Target, origin recognition complex subunit 1 from Pentapetalae (possibly a single domain): MLVEKIIVGMADIDAAIKEMFQAPHIQVIRSSSRLSKIFLAAMVHELYKTGMGETTFEKLAMTVSSFCSSNGECFPGYDTLLKVGCKLGECRVLLCEAGARHKLQKLQLNYPSDDVAFALKESKDLPWLTKYL

Starting design, a 68-residue minibinder: SPLTEEEKKLVERVLKEELKASGIKASEEEIEEMLESLEEIIIKHRDIYENFDELFIKKIIKIFLKFQ

This is the structural model for those sequences.
């Protein structure tokens, strides 16, 4: 009885931990491009700062510019950031207003900000991101 | 390898924060038992993470509390 309960409880915890690391959305974010990761880090930063469930493309782009300036990255330009947003929407990581591509376009994450931050912290190609997450 | 004292303090702090956020009241004895279990869980799964930080610990603790 007690041994069986301990074994079942530990197995469930082990499975849940493996599921957390192997979740499709975690893997998609970990394997994404450098610009996608910077984009998503800026999203998480803005959402944590405001406590809101959404931000605008304009605010996001300003935060990306700040990250790039502070860390020796070139700002990729607004058109490139819009394309990155579209790719993230196709992967269902980002939720964008339908049919609109403009500075005031509202942006949301399709997953909890904590999950996105968790996935980004496991990225070795941009170690400086962790200080904003 | 065992957790350092600094790592144990981080686990304890996050556990207390999560208990408070969830409205769970626990005695010092219950908290010590949870910390012993959490240490074992964290050591067992050490290979799957590179960043021992508050966010990782928070996720582990949330999973742990779900099964209590």
């Amino acid at each position: 009885m007690l041994v069986e309960k301990i074994i079942v409880g530990m197995a469930d915890i082990d499975a849940a931990i493996k599921e957390m690391f192997q979740a499709p959305h975690i893997q998609v974010i970990r394997s994404s491009s450098r610009l996608s990761k910077i984009f998503l880090a800026a999203m998480v930063h803005e959402l944590y700062k405001t406590g809101m469930g959404e931000t605008t493309f304009e605010k996001l782009a300003m935060t990306v510019s700040s990250f790039c300036s502070s860390n020796g990255e070139c700002f990729p330009g607004y058109d490139t950031l819009l394309k990155v947003g579209c790719k993230l929407g196709e992967c269902r990581v980002l939720l964008c207003e339908a049919g609109a591509r403009h500075k005031l376009q509202k942006l949301q994450l399709n997953y909890p900000s904590d999950d996105v931050a968790f996935a980004l912290k496991e990225s070795k190609d941009l170690p400086w991101l962790t200080k904003y997450l | 390898s065992p957790l350092t004292e600094e790592e144990k303090k981080l686990v304890e702090r996050v556990l207390k924060e999560e208990l408070k956020a969830s409205g769970i009241k626990a005695s010092e004895e219950e908290i010590e038992e949870m910390l012993e279990s959490l240490e074992e869980i964290i050591i067992k799964h050490r290979d799957i993470y590179e960043n021992f930080d508050e966010l990782f610990i928070k996720k582990i603790i949330k999973i742990f509390l779900k099964f209590q």

The largely helical site combines the target's hydrophobic M10, I13, A16, I17, M20, F21, A117 and F118 with charged residues including D14, K18, D114, D115, K121, E122 and K124. The binder meets it with helix 2, helix 3 and the intervening loop. Each mutant is made from, and compared with, the best design so far, called the parent. All structures and binding effects are computed and would need experimental confirmation.

## Mutant 1

The binder changes D to E at position 53, a loop residue salt-bridged to target K121, and I to L at position 60, which touches target I17 from helix 3. The pair is computed to be strongly unfavorable. No reliable complex emerges, so contacts cannot explain why such conservative changes are rejected.

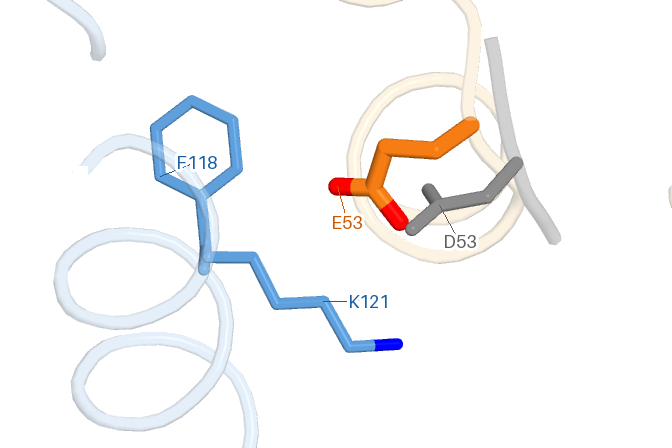
D to E at position 53 beside target F118 and K121, with the old side chain gray, the new orange and target residues blue. Throughout, dashed lines are the polar contacts of just the one model drawn; a bond that most other predictions lack is treated as absent in the text.

## Mutant 2

K to R at position 44 alters a helix 2 salt bridge to target D14. K to M at position 59 replaces a helix 3 lysine that touches target M20 and F118 and pairs with D115. The modelled interface improves, and this becomes the parent. Binder R44 keeps its bridge, M59 contacts target M20, D114 and D115, and binder K62 gains a bridge to target D114. Methionine may suit these partly hydrophobic surroundings, though neither mutation is isolated.

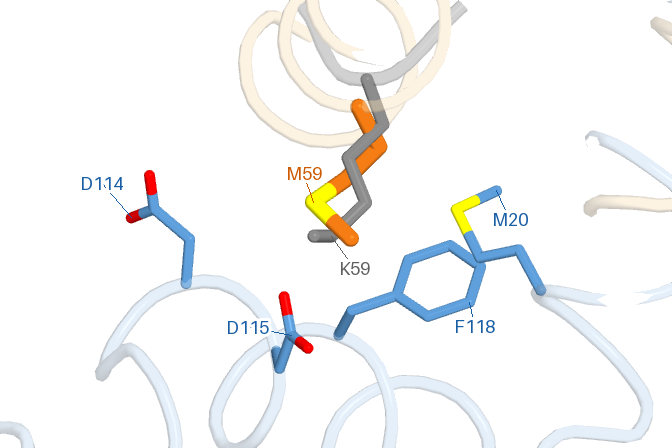
K to M at position 59, with target M20, D114, D115 and F118.

## Mutant 3

I to R at position 48 changes a helix 2 contact with target F21, and E to S at position 50 changes a loop residue salt-bridged to target K124. Together they are predicted to improve binding and are carried forward. Arginine lies against target F21 and K18, despite the latter's like charge, while serine hydrogen-bonds to K124. Arginine's long stem may preserve packing while serine removes negative charge near target E122.

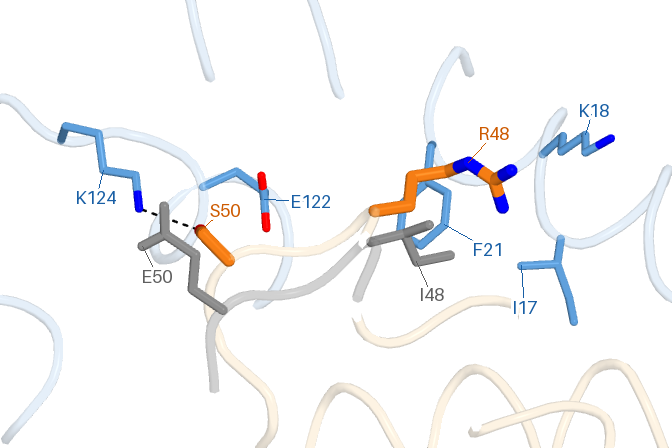
I to R at position 48 and E to S at position 50, with target K18, F21, E122 and K124.

## Mutant 4

Helix 3 receives L to N at position 55 and F to W at position 67. The leucine contacts target D114, A117, F118 and K121, and the phenylalanine target D12, I13 and A16. The modelled interface deteriorates sharply, and the parent stays. No dependable pose remains, perhaps reflecting lost hydrophobic packing, excess bulk or both.

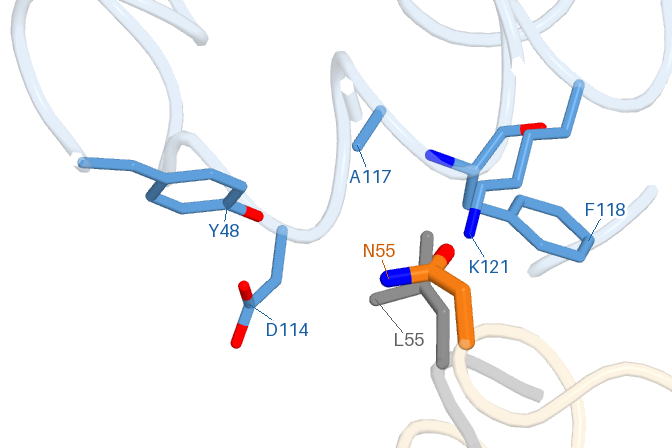
L to N at position 55, with target D114, A117, F118 and K121.

## Mutant 5

This mutant combines E to K at position 33, I to M at position 60 and F to L at position 67. The helix 2 glutamate has no stable partner, the isoleucine touches target I17, and the phenylalanine spans target D12, I13 and A16. The set is predicted to be harmful and is dropped. Lysine reaches target V3 and I6 and methionine retains I17, but leucine keeps only I13. Losing the ring plausibly outweighs the added contacts.

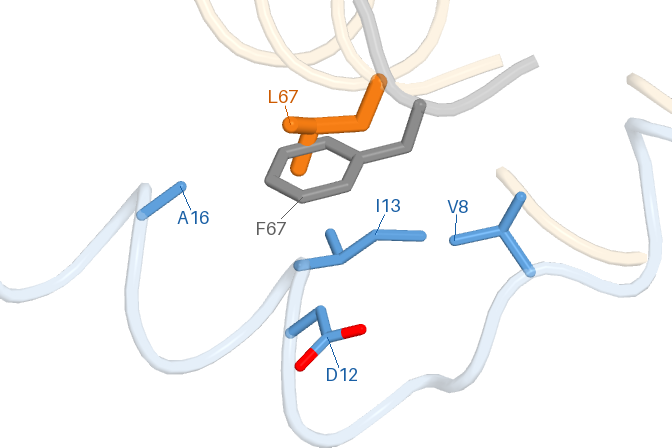
F to L at position 67, with target D12, I13 and A16.

## Mutant 6

The loop takes Y to F at position 49 and N to F at position 51, and helix 3 takes F to Y at position 64. Beforehand, binder Y49 contacts target F21, F118 and E122, N51 grazes target K124, and F64 touches target I13. The combination is computed to be favorable and becomes the parent. Binder F49 meets target I17, M20, F21 and F118, F51 covers target F118, K121 and E122, and Y64 retains target I13. Binder S50 gains hydrogen bonding to target E122. Fuller hydrophobic coverage by the loop is a likely reason.

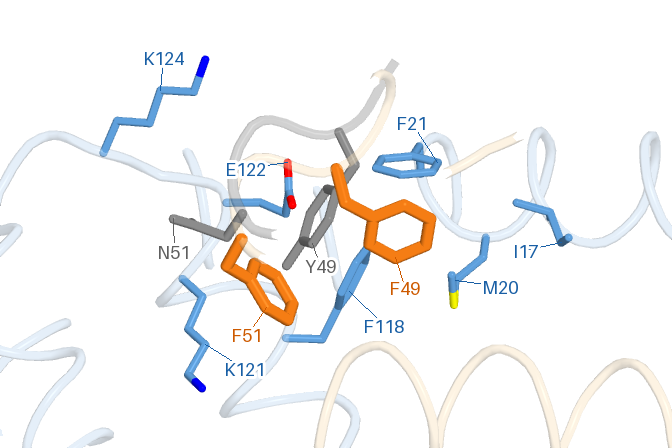
Y to F at position 49 and N to F at position 51, with target M20, F21, F118, K121 and E122.

## Mutant 7

H to N at position 45 replaces a helix 2 histidine that touches target D14 and I17, hydrogen-bonding to the former. K to R at position 62 alters a helix 3 bridge to target D114. These mutations are predicted to impair binding, and the parent stands. Both polar interactions persist, but asparagine packs only against target I17, and binder K58 and M59 lose packing against target D114. The larger arginine may disturb those neighbors.

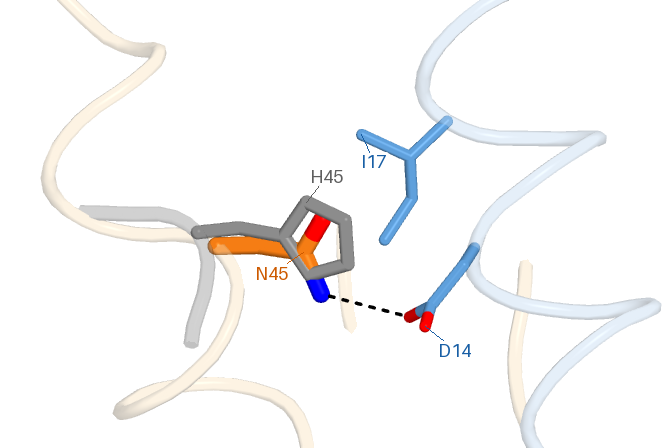
H to N at position 45, with target D14 and I17.

## Mutant 8

H to N at position 45, facing target D14 and I17, now accompanies F to L at position 56, a helix 3 residue lacking a consistent target contact. The modelled interface improves, giving a new parent. Asparagine makes the same contacts as in mutant 7, leucine brushes target M20, F21 and F118, and binder F49 leaves target I17 and M20. The contrast with mutant 7 points to the accompanying mutations, but contacts do not clearly explain the gain.

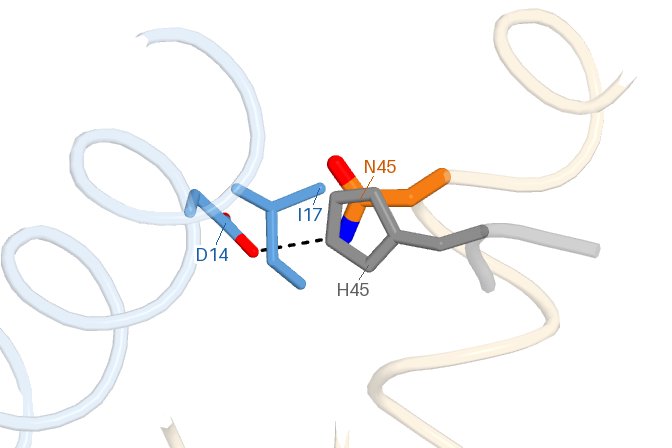
H to N at position 45, beside target D14 and I17.

## Mutant 9

K to R at position 58 changes a helix 3 salt bridge to target D114, and Q to H at position 68 changes the terminal residue grazing target I13. The result is computed to be unfavorable and is discarded. Histidine remains marginal, while arginine scarcely reaches target D114, suggesting that the lost bridge matters.

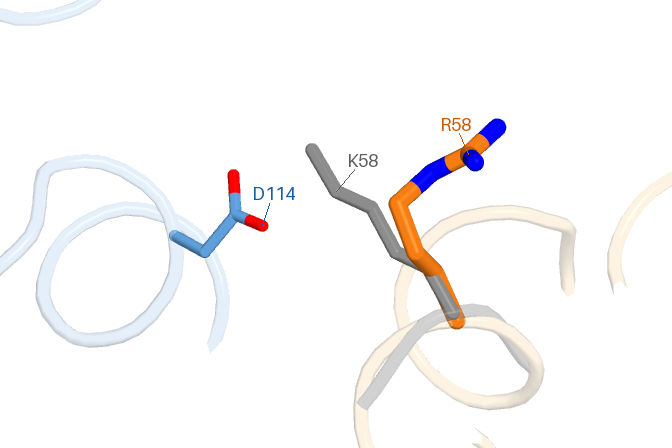
K to R at position 58, with target D114.

## Mutant 10

The mutations are D to E at position 53, L to I at position 55 and F to Y at position 67. The original residues respectively bridge to target K121, contact target D114, A117, F118 and K121, and cover target D12, I13 and A16. The modelled interface deteriorates, so none is kept. The bridge survives, but isoleucine loses target A117 and tyrosine loses target A16. Close fit over these small alanines may be important.

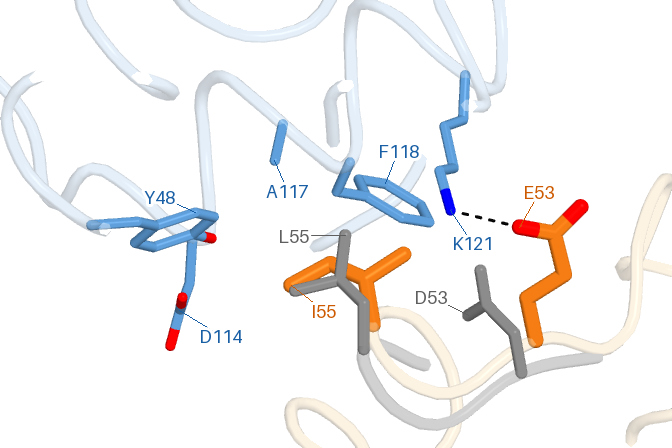
L to I at position 55 and D to E at position 53, with target D114, A117, F118 and K121.

## Mutant 11

Helix 2 receives R to K at position 44, the salt-bridge partner of target D14, and R to H at position 48, which rests on target K18 and F21. The pair is predicted to be harmful, and both arginines stay. The replacements keep the same partners, leaving the decline unexplained by contacts.

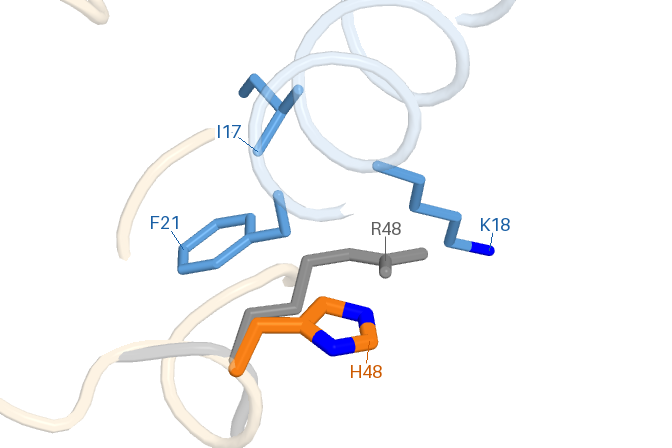
R to H at position 48, with target I17, K18 and F21.

## Mutant 12

I to Y at position 41 replaces a helix 2 contact with target M10 and I13, and S to K at position 50 replaces the serine hydrogen-bonded to target E122. This is predicted to impair binding severely and is rejected. Lysine contacts target E122 and forms a backbone hydrogen bond with K124. Tyrosine leaves target I13 for I17 and D14, hydrogen-bonding to the latter, while binder R44 and N45 lose their bonds to that aspartate. The ring probably disrupts this polar network, although binder R48 gains a bridge there.

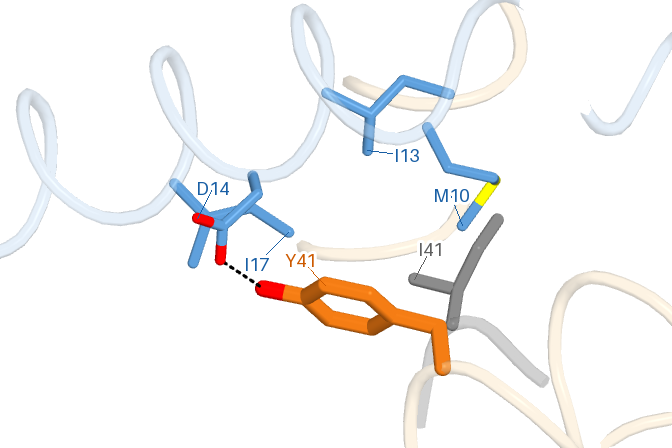
I to Y at position 41, with target M10, I13, D14 and I17.

## Mutant 13

R to Y at position 44 joins F to K at position 51 and L to F at position 55. The arginine pairs with target D14, while the other two cover the patch around target F118 and K121. The set is computed to be highly unfavorable, leaving the parent unchanged. The binder cannot be placed reliably, possibly because salt bridging and packing are disturbed together.

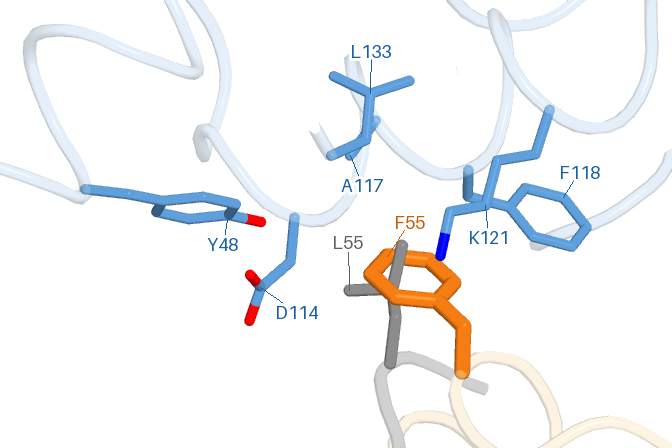
L to F at position 55, with target Y48, A117, F118 and K121.

## Mutant 14

F to W at position 51 enlarges the ring on target F118, K121 and E122, and Q to M at position 68 alters a glancing contact with target I13. The pair is predicted to be harmless but without benefit, so the parent remains. Tryptophan still covers target F118 and K121 and hydrogen-bonds to E122, while binder S50 loses its bond there. Methionine finds no lasting partner. Gains and losses appear to cancel.

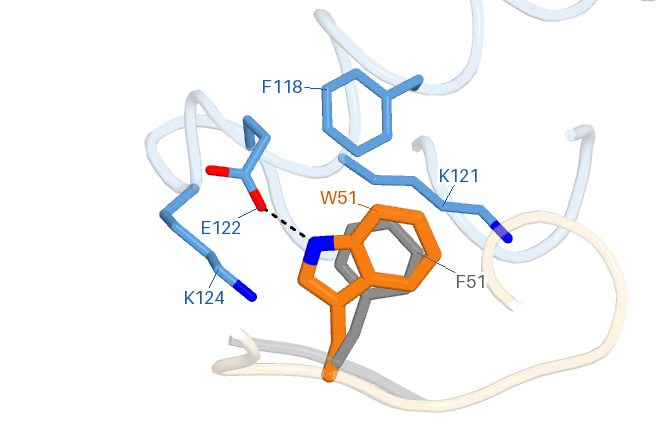
F to W at position 51, with target F118, K121 and E122.

## Mutant 15

The binder takes N to S at position 45, F to H at position 49 and M to S at position 59. The asparagine engages target D14 and I17, the phenylalanine target F21, and the methionine target M20, D115 and F118. The modelled interface deteriorates greatly, and the mutations are dropped. No credible bound arrangement results, perhaps because smaller or more polar side chains cover the hydrophobic surface poorly.

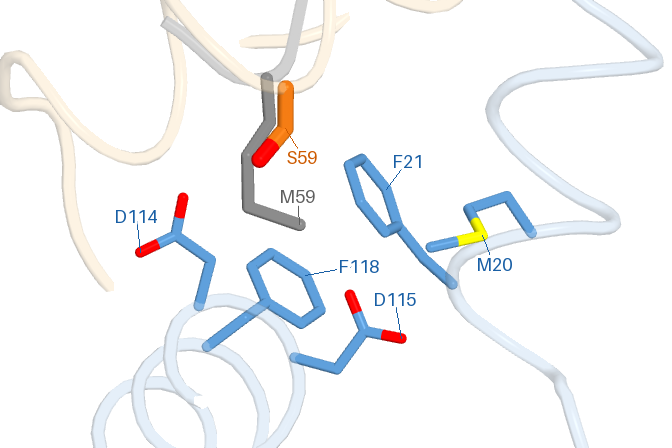
M to S at position 59, with target M20, D115 and F118.

## Mutant 16

L to K at position 55 replaces the leucine on target D114, A117, F118 and K121, and L to M at position 56 replaces one skimming target M20, F21 and F118. The pair is predicted to be very harmful and is not retained. Methionine settles against target F21 and F118. Lysine hydrogen-bonds to target Y48 and the L133 backbone but approaches positively charged K121, and binder K58 loses its bridge to target D114. Repulsion and lost packing probably dominate.

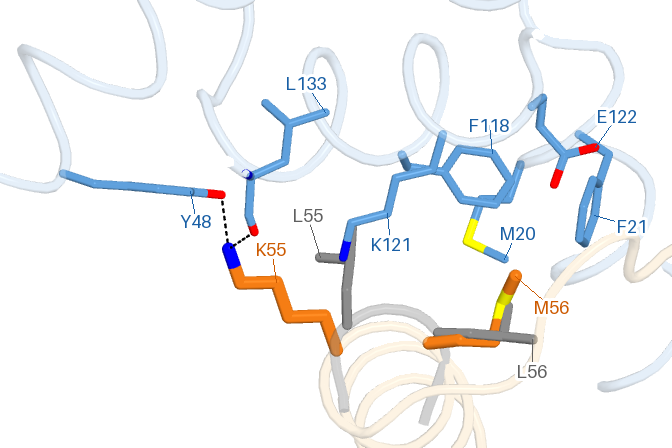
L to K at position 55 and L to M at position 56, with target F21, Y48, F118, K121 and L133.

## Mutant 17

F to E at position 51 replaces the ring on target F118, K121 and E122, and I to L at position 63 alters helix 3 packing against target I13, A16, I17 and M20. This mutant is computed to be strongly unfavorable and is set aside. Glutamate makes no persistent contact, and leucine retains only target A16 and I17. Reduced coverage at either position could account for the decline.

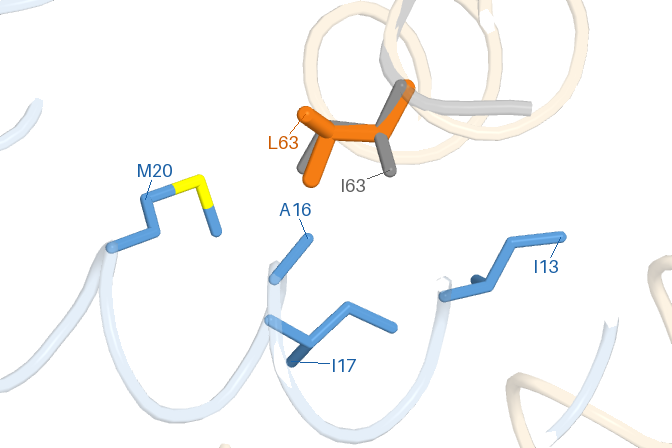
I to L at position 63, with target I13, A16, I17 and M20.

## Resulting design and target preferences

The best design overall is mutant 8: SPLTEEEKKLVERVLKEELKASGIKASEEEIEEMLESLEEIIIRNRDRFSFFDELLIKMIIKIYLKFQ

It carries the mutations from mutants 2, 3, 6 and 8, has a confidently modelled interface, and is predicted to bind far better than the starting design.

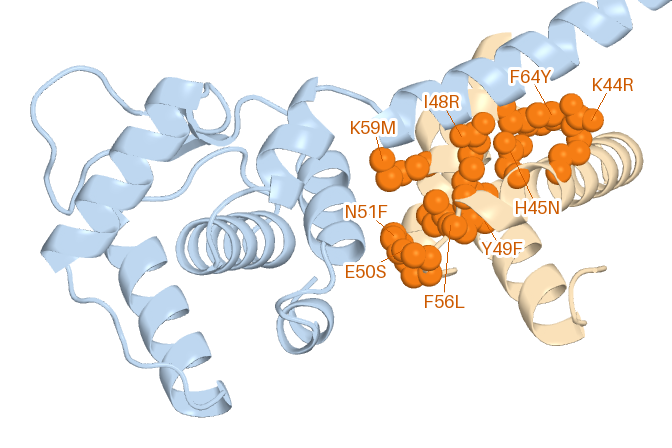
The final complex, with the target pale blue, the binder pale orange and side chains differing from the start as orange spheres.

The predictions favor a closely fitted hydrophobic face: binder I41 on target M10 and I13, I63 and F67 around target I13 and A16, F49 on target F21, and M59 on target M20 and F118. The patch around target F118 and K121 appears to prefer leucine at binder position 55 and an aromatic, F or W, at position 51.

Around this face, they favor binder R44 and N45 at target D14, R48 along target K18 and F21, S50 at target E122, D53 at target K121, and K58 at target D114. They discourage charge at binder position 51, polar or reshaped side chains at 55, a bulky ring at 41, and replacements at 63 or 67 that reduce coverage. Because the mutations come in combinations, each positional preference remains an inference.